Designing a minibinder against 2,5-diketo-D-gluconic acid reductase B

A protein surface that mixes oily side chains, charges and strand backbone poses an awkward chemical problem. A binder must cover the nonpolar parts while finding new partners for any polar groups it takes away from water. Here that surface belongs to 2,5-diketo-D-gluconic acid reductase B from Gammaproteobacteria, and the binder has 73 residues. Every structure and outcome below is a model's prediction, with no experiment behind it.

The target, possibly just one domain of the enzyme: MFPVLGLGTFRLKDDAVINSVKTALELGYRAIDTAQIYENEAAIGQAISENGISRDALYITTKIWVENLSKDKLIPSLKQSLSDLQTDYVDLTLVHWPSPNDAVFC

The starting binder: RRHFRPRFLGREPTDDPDVASVRRYRVTDDDGRRFPSLVIRFRRGARRPVVVDAGYDPNDPDFRRMVADLRQQ

A model of the two together, with the target as the first chain:
């Protein structure tokens, strides 16, 4: 069983993240990690759509920013993430905490 | 091999016309840690169910399997 090779996209935006995703896919990476707060989901969606790899071959993780965890914001923010990523679903959606001391909020 | 035990807690109300249901779960792991999970199902279009999880180790294959199972239920 091969481990899943994953690309983290923290701090990558625009052409930098597009080029990184395209290069990672060429190198055999099939897992992509992003978050709403990275503000790069649309660029990632573009890179994936231009690369021709089937969506079901990819494992996409995004993260819901803590300020979007309210009843009125959660689903609209998720729908926006899916539209930006140009996909009908993501494989894993996590709650994204803002503090380096995340254990305080357990 | 880790085990994750989702317990269905009921539906969350929603006013979004695109959403068919929001199902709420409490997931318990082998260490007794509990975390919330939601399964959001859409009424129309191509969108598939999405599982929103409060976070466990995202690289744990047993966790990933539990998420996939919840999506298909």
């Amino acid at each position: 069983m091969f481990p899943v090779l994953g690309l983290g996209t923290f701090r990558l935006k625009d052409d930098a993240v597009i080029n990184s995703v395209k290069t990672a896919l060429e190198l055999g990476y099939r897992a992509i990690d992003t978050a709403q707060i990275y503000e790069n989901e649309a660029a990632i969606g573009q890179a994936i759509s231009e690369n021709g790899i089937s969506r079901d071959a990819l494992y996409i993780t995004t993260k819901i920013w803590v300020e979007n965890l309210s009843k009125d914001k959660l689903i609209p923010s998720l729908k926006q993430s899916l539209s930006d990523l140009q996909t009908d679903y993501v494989d894993l959606t996590l709650v994204h905490w803002p503090s380096p001391n995340d254990a305080v909020f357990c | 091999r880790r085990h994750f035990r989702p317990r269905f807690l009921g539906r969350e109300p929603t006013d979004d016309p695109d959403v068919a249901s929001v199902r709420r779960y409490r997931v318990t792991d082998d260490d007794g840690r509990r975390f919330p999970s939601l399964v959001i199902r859409f009424r129309r279009g191509a969108r598939r169910p999405v599982v929103v999880d409060a976070g466990y180790d995202p690289n744990d294959p047993d966790f990933r399997r539990m998420v996939a199972d919840l999506r298909q239920q």

At the outset, binder D16, D18, V19, I40 and F42 meet a target helix at I75 and K79. Binder D53 makes backbone hydrogen bonds to target strand residues T93 and V95, while binder P58, F63 and V67 cover that strand's L92 and L94. Substitutions always refer to the binder, and each variant is compared with the parent sequence, the best design up to that point.

Q: What do R11->L, R48->N and A54->E do together?

A: They are predicted to be strongly deleterious. In the binder's fourth strand, R48 makes a backbone hydrogen bond to target D88 and rests on Y89, whereas N48 only grazes Y89. Position 54 loses its faint touch on target V95 and W97, and position 11 has no lasting contact either way. The binder repositions, breaking the backbone bond from its D53 to target T93.

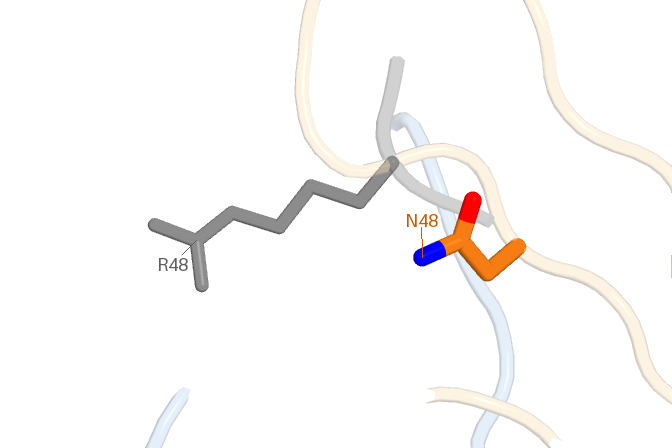
R48->N with the old binder overlaid on the new pose and no target residue near enough to draw; close-ups show old side chains in gray, new ones in orange and target residues in blue. The close-ups each come from a single predicted structure, whose polar contacts are dashed; some don't hold up in repeat predictions, and the text doesn't count them.

Q: How about P13->E, A46->K and V67->F?

A: This variant is expected to hurt badly. Positions 13 and 46 are marginal to the interface, but V67, in the binder's helix, lies against target L92, and F67 does not. The binder moves, and its F63 leaves target L92 too. The large ring may be a poor fit here.

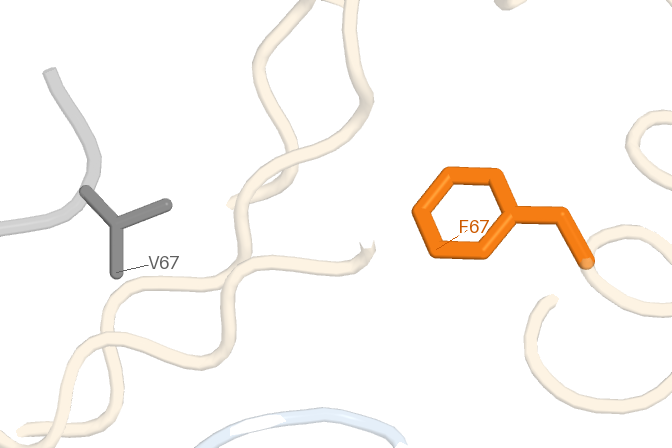
V67->F with the old binder overlaid on the new pose; no target residue is near enough to draw.

Q: What happens with L38->V, P58->I and V67->A?

A: By the model, the binder is far less likely to bind. Position 38 loses a slight contact with target L74, loop position 58 leaves L94, and position 67 leaves L92. All the new side chains are nonpolar, which suggests that shape and reach matter as well as oiliness.

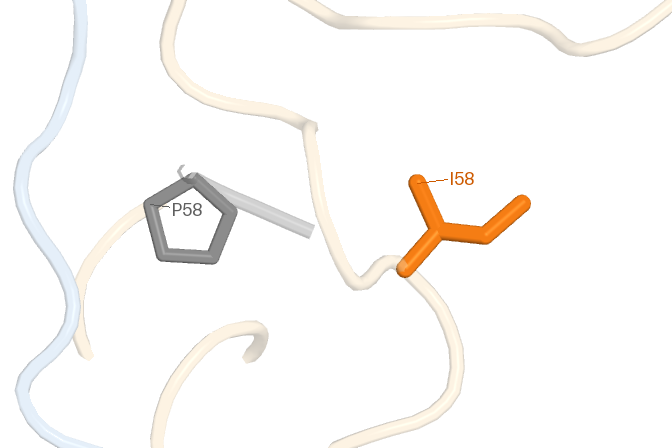
P58->I with the old binder overlaid on the new pose; no target residue is near enough to draw.

Q: What is the effect of D53->R, P58->D and R71->M?

A: They are predicted to destabilize the complex severely. R53 keeps the backbone bonds to target T93 and V95 and adds contact with L94, but D58 gives up L94, as a carboxylate beside leucine might. M71 loses a light touch on target V90 and D91. In the altered pose, binder R48 also loses its bond to target D88.

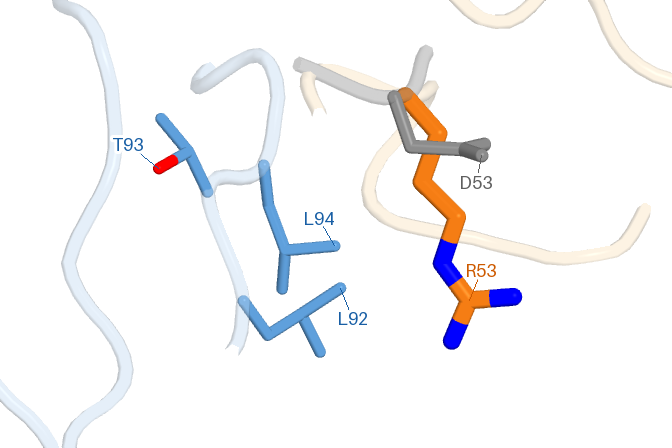
D53->R beside target L92, T93 and L94.

Q: And V19->Y, D53->L and R71->F?

A: The set is predicted to be very damaging, and the model cannot place the binder reliably. In the parent sequence, V19 touches target I75, D53 pairs with the target strand, and R71 skims V90 and D91. With no trustworthy new contacts, the cause stays open.

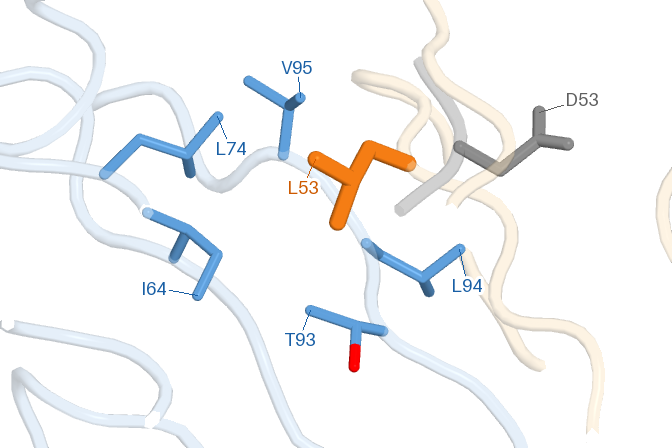
D53->L with target I64, L74, T93, L94 and V95.

Q: How do F42->L, V52->I and D53->E fare?

A: They are expected to hurt greatly, leaving the binding mode uncertain. The original residues lie against target K79, rest on T93 and pair with the strand backbone, respectively. Each substitution looks conservative, yet together they disturb the binder's hold on both helix and strand.

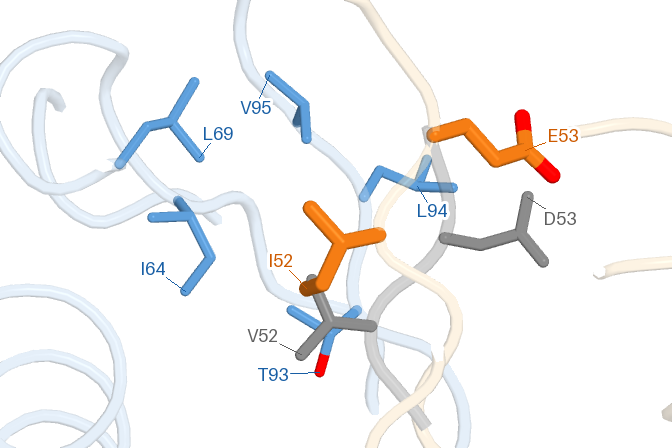
V52->I and D53->E with target I64, L69 and T93 to V95.

Q: What about L38->N, I40->L and R48->K?

A: A strongly deleterious effect is predicted, with no dependable placement. In the parent sequence, L38 and I40 of the binder's third strand face target L74 and I75, while R48 meets D88 and Y89. A polar amide may suit that oily helix face poorly, but its effect is not isolated.

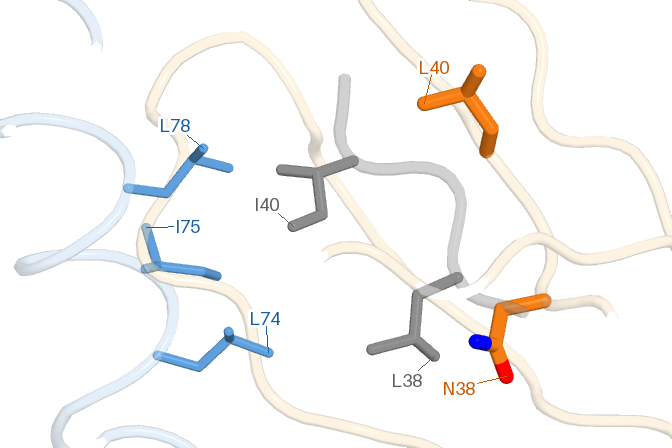
I40->L and L38->N, overlaid on the earlier pose, near target L74, I75 and L78.

Q: What follows from F63->V, R64->Q and R71->Q, all in the binder's helix?

A: The model makes this variant much less likely to bind. F63 spans target L92 and L94, and the smaller valine holds neither, plausibly for lack of reach. Q64 keeps target Y59 and adds F2, while position 71 stays peripheral. Elsewhere, new contacts form, but binder I40 loses target I75.

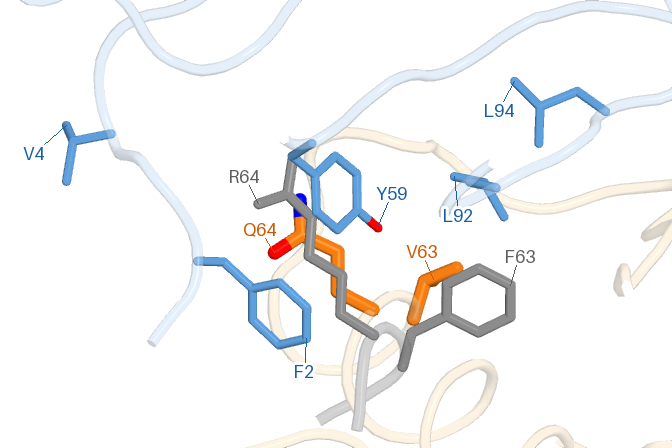
R64->Q and F63->V with target F2, V4, Y59, L92 and L94.

Q: What do R48->Q, V52->K and A54->V bring?

A: They are predicted to be highly damaging, and no convincing complex emerges. The original residues run from target D88 and Y89 past T93 to V95 and W97. Lysine may be hard to accommodate where V52 sits against target T93, though there are no reliable contacts to confirm this.

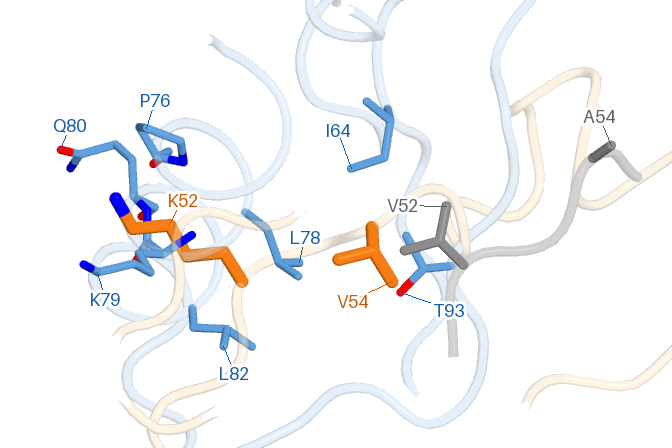
V52->K and A54->V, overlaid on the earlier pose, with target residues including L78, K79, L82 and T93.

Q: How does the binder respond to T14->S, A54->E and P58->K?

A: This combination is predicted to be beneficial, and it becomes the parent sequence. K58 retains proline's contact with target L94 and adds a salt bridge to D33, despite the like charge of target K63 nearby. Lysine's hydrocarbon stem and charged tip may suit this mixed patch. E54 turns a glancing contact into packing against target V95, while position 14 still just brushes I75. The credit cannot be divided among them.

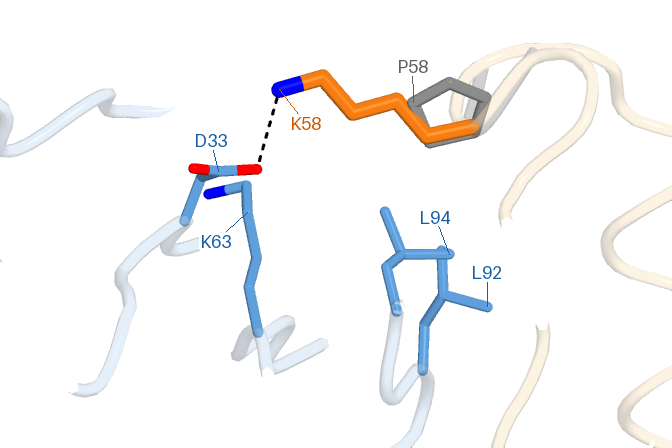
P58->K with target D33, K63, L92 and L94.

Q: What do R5->T, R48->N and V52->L do on this background?

A: They are predicted to stabilize the complex and are carried into the new parent sequence. N48 replaces arginine's backbone pairing with side-chain hydrogen bonds to the backbone of target D88 and V90, and still touches Y89. L52 rests on target V95, where valine met T93, and position 5 stays off the interface. Binder F42 gains target L78, although binder D53 loses its bond to T93. R48->N and A54->E both appear in the unfavorable first variant, so their value seems to depend on context.

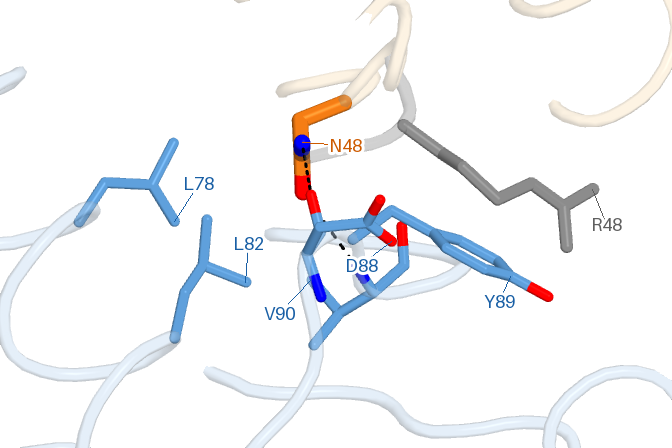
R48->N, with the old binder overlaid on the new pose, near target L78, L82, D88, Y89 and V90.

Q: What comes of P13->A, R23->A and R44->N?

A: They are expected to hurt considerably. None of the original residues holds the target, and N44 merely skims target D88, so local contacts do not explain this. The binder settles differently, losing the links from its D53, E54 and K58 to target V95, W97 and D33.

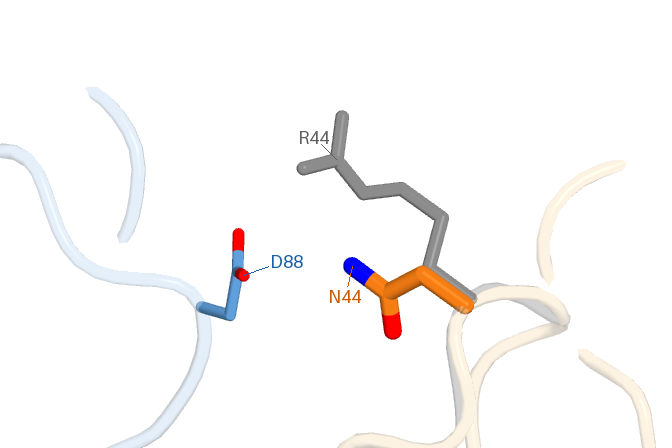
R44->N near target D88.

Q: And R44->N with R11->L and P36->E?

A: This set is predicted to be neutral, and the parent sequence stays. Positions 11 and 36 remain off the target, and N44 again skims target D88. The bond from binder D53 to target V95 and the salt bridge from binder K58 to target D33 both disappear, so neither seems indispensable. The previous result therefore probably owes more to P13->A or R23->A than to R44->N.

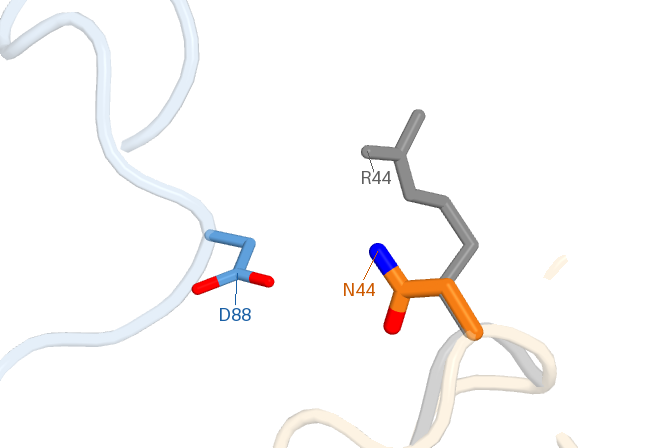
R44->N and the neighboring target D88.

Q: What is the result of D53->E, V67->A and R71->L?

A: A large destabilization is predicted. E53 trades the backbone bond to target V95 for faint contact with L94 and V95. A67 falls away from target L92, and L71 from Y89, which R71 touches in the parent sequence. Binder V51 also leaves target L92, so thinner cover over that leucine may contribute.

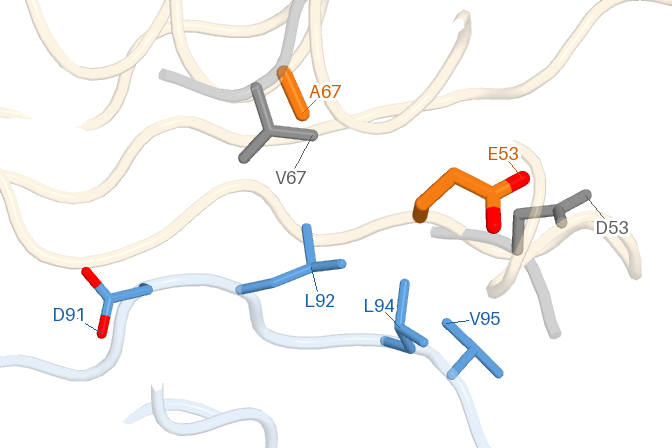
D53->E and V67->A with target D91, L92, L94 and V95.

Q: How do I40->F, P49->M and R64->L play out?

A: The variant is much less likely to bind, by the model. F40 extends from target I75 to L74 and L78, while L64 keeps target F2 but drops Y59. M49 meets target L78, L82 and Y89, abandoning proline's contact with D91 and backbone bond to T93. As the binder moves, its N48 loses its hydrogen bonds. Extra nonpolar contact apparently does not repay the disturbed strand alignment.

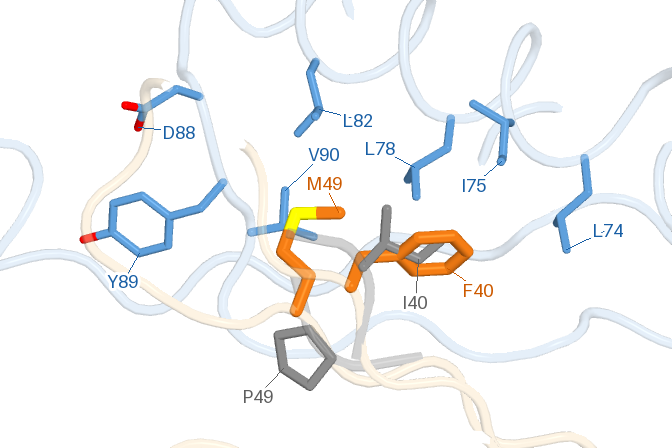
P49->M and I40->F with target residues including L74, I75, L78, L82 and Y89.

Q: What about L52->R, K58->L and R64->K?

A: These are predicted to be sharply deleterious. R52 leaves target V95 for P98, the S99 backbone and a salt bridge with D102. L58 keeps target L94 but cannot pair with D33. K64 retains target F2 and Y59 and bonds to the P3 backbone. The new polar links may not offset the loosening nearby, where binder D53 and E54 lose target V95 and W97.

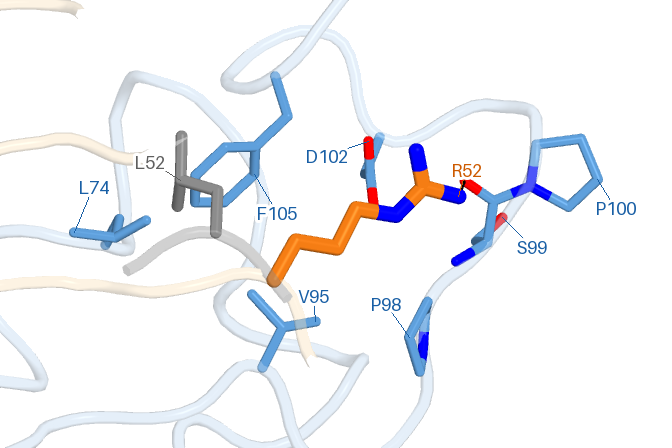
L52->R with target residues including V95, P98, S99 and D102.

Q: What do P49->G, F63->R and V67->A do?

A: They are expected to hurt substantially. G49 loses target D91 and the backbone bond to T93, perhaps because glycine loosens the strand. R63 only brushes target L92, an unpromising partner for a charge. A67 still reaches that leucine here, but binder V51 leaves it for target L94.

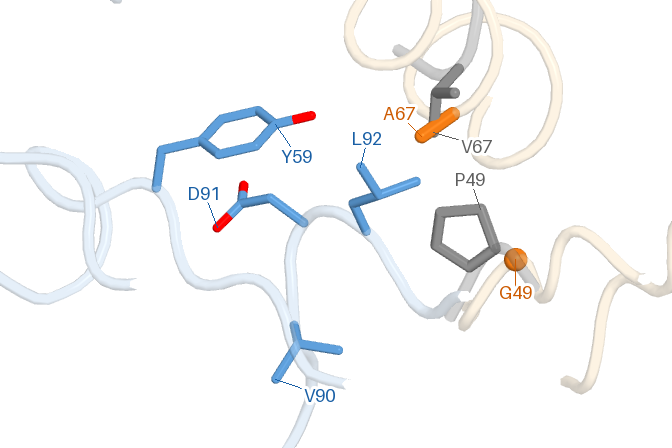
P49->G and V67->A with target Y59, V90, D91 and L92.

Q: How about F42->P, N48->Q and V67->I?

A: The prediction is that they are severely damaging. F42 covers target L78, K79 and L82, and proline, which generally disrupts strands, covers none. Q48 keeps target Y89 but loses the hydrogen bonds to D88 and V90, perhaps because its amide extends too far. The binder reorients, although I67 stays on target L92.

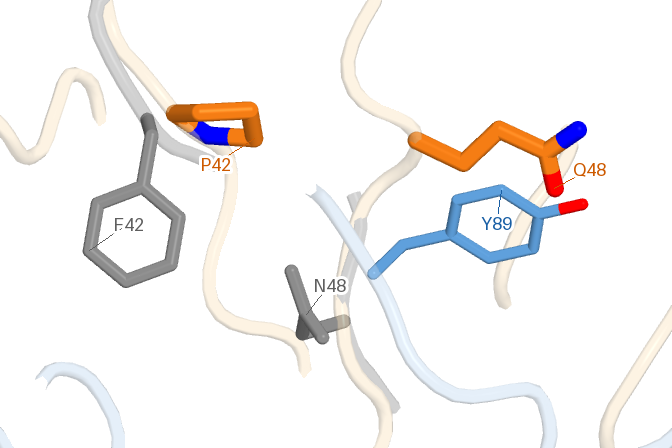
N48->Q and F42->P, with the old binder overlaid on the new pose, near target Y89.

Q: What happens with E54->R, N59->D and P61->R?

A: They are predicted to destabilize the complex greatly. E54 lies against target W97, which R54 hardly reaches. Position 59 has no lasting contact either way, and position 61 loses a slight one with target F2. The binder slips, and its N48, P49 and D53 lose links to target D88, D91 and V95. Changing this loop and the start of the helix may alter how the binder presents its strand.

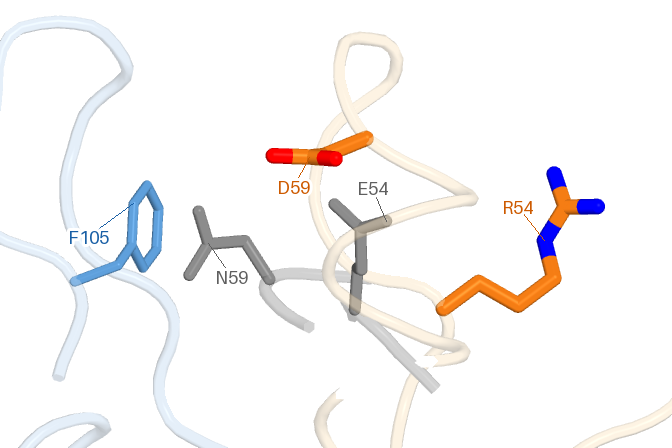
E54->R and N59->D, with the old binder overlaid on the new pose, near target F105.

The best design overall carries R5->T, T14->S, R48->N, V52->L, A54->E and P58->K. It is predicted to be far more likely to bind than the starting design, and its interface is modelled with confidence.

Its sequence: RRHFTPRFLGREPSDDPDVASVRRYRVTDDDGRRFPSLVIRFRRGARNPVVLDEGYDKNDPDFRRMVADLRQQ

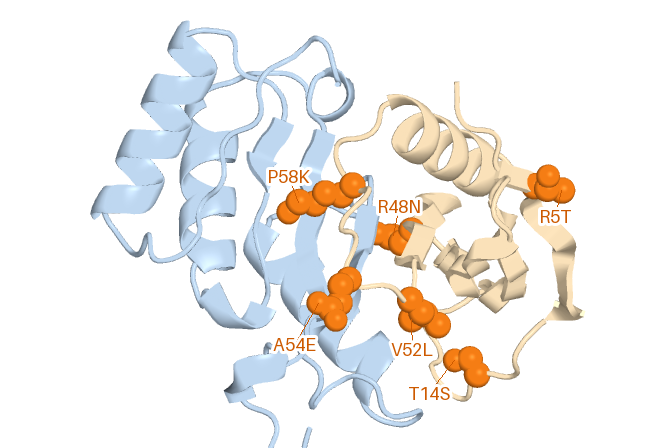
The final complex, with the target in pale blue, the binder in pale orange and side chains that differ from the start as orange spheres.

Because substitutions come in groups, any preference at a single position is an inference. The predictions favor a binder strand running along the target's, with backbone bonds from binder P49 and V51 to target T93, and from binder D53 to target V95. They favor a short amide at binder position 48 for the backbone of target D88 and V90, leucine at 52 against target V95, and glutamate at 54 beside target W97.

Around that strand, the favored design covers target L92 with an aromatic ring at binder position 63 and compact aliphatic side chains at 51 and 67. Binder K58 serves both target L94 and D33, while binder R64 and R71 rest against the target's aromatic F2, Y59 and Y89. On the target helix, the predictions favor nonpolar binder V19, I40 and F42 over I75, L78 and L82, with acidic binder D16 and D18 meeting K79.

They argue against shrinking or charging binder F63, putting proline at 42, replacing P49, or placing a positive charge at 52. They also caution against trading strand alignment for extra side-chain contacts, or assuming that residues away from the interface are free to change.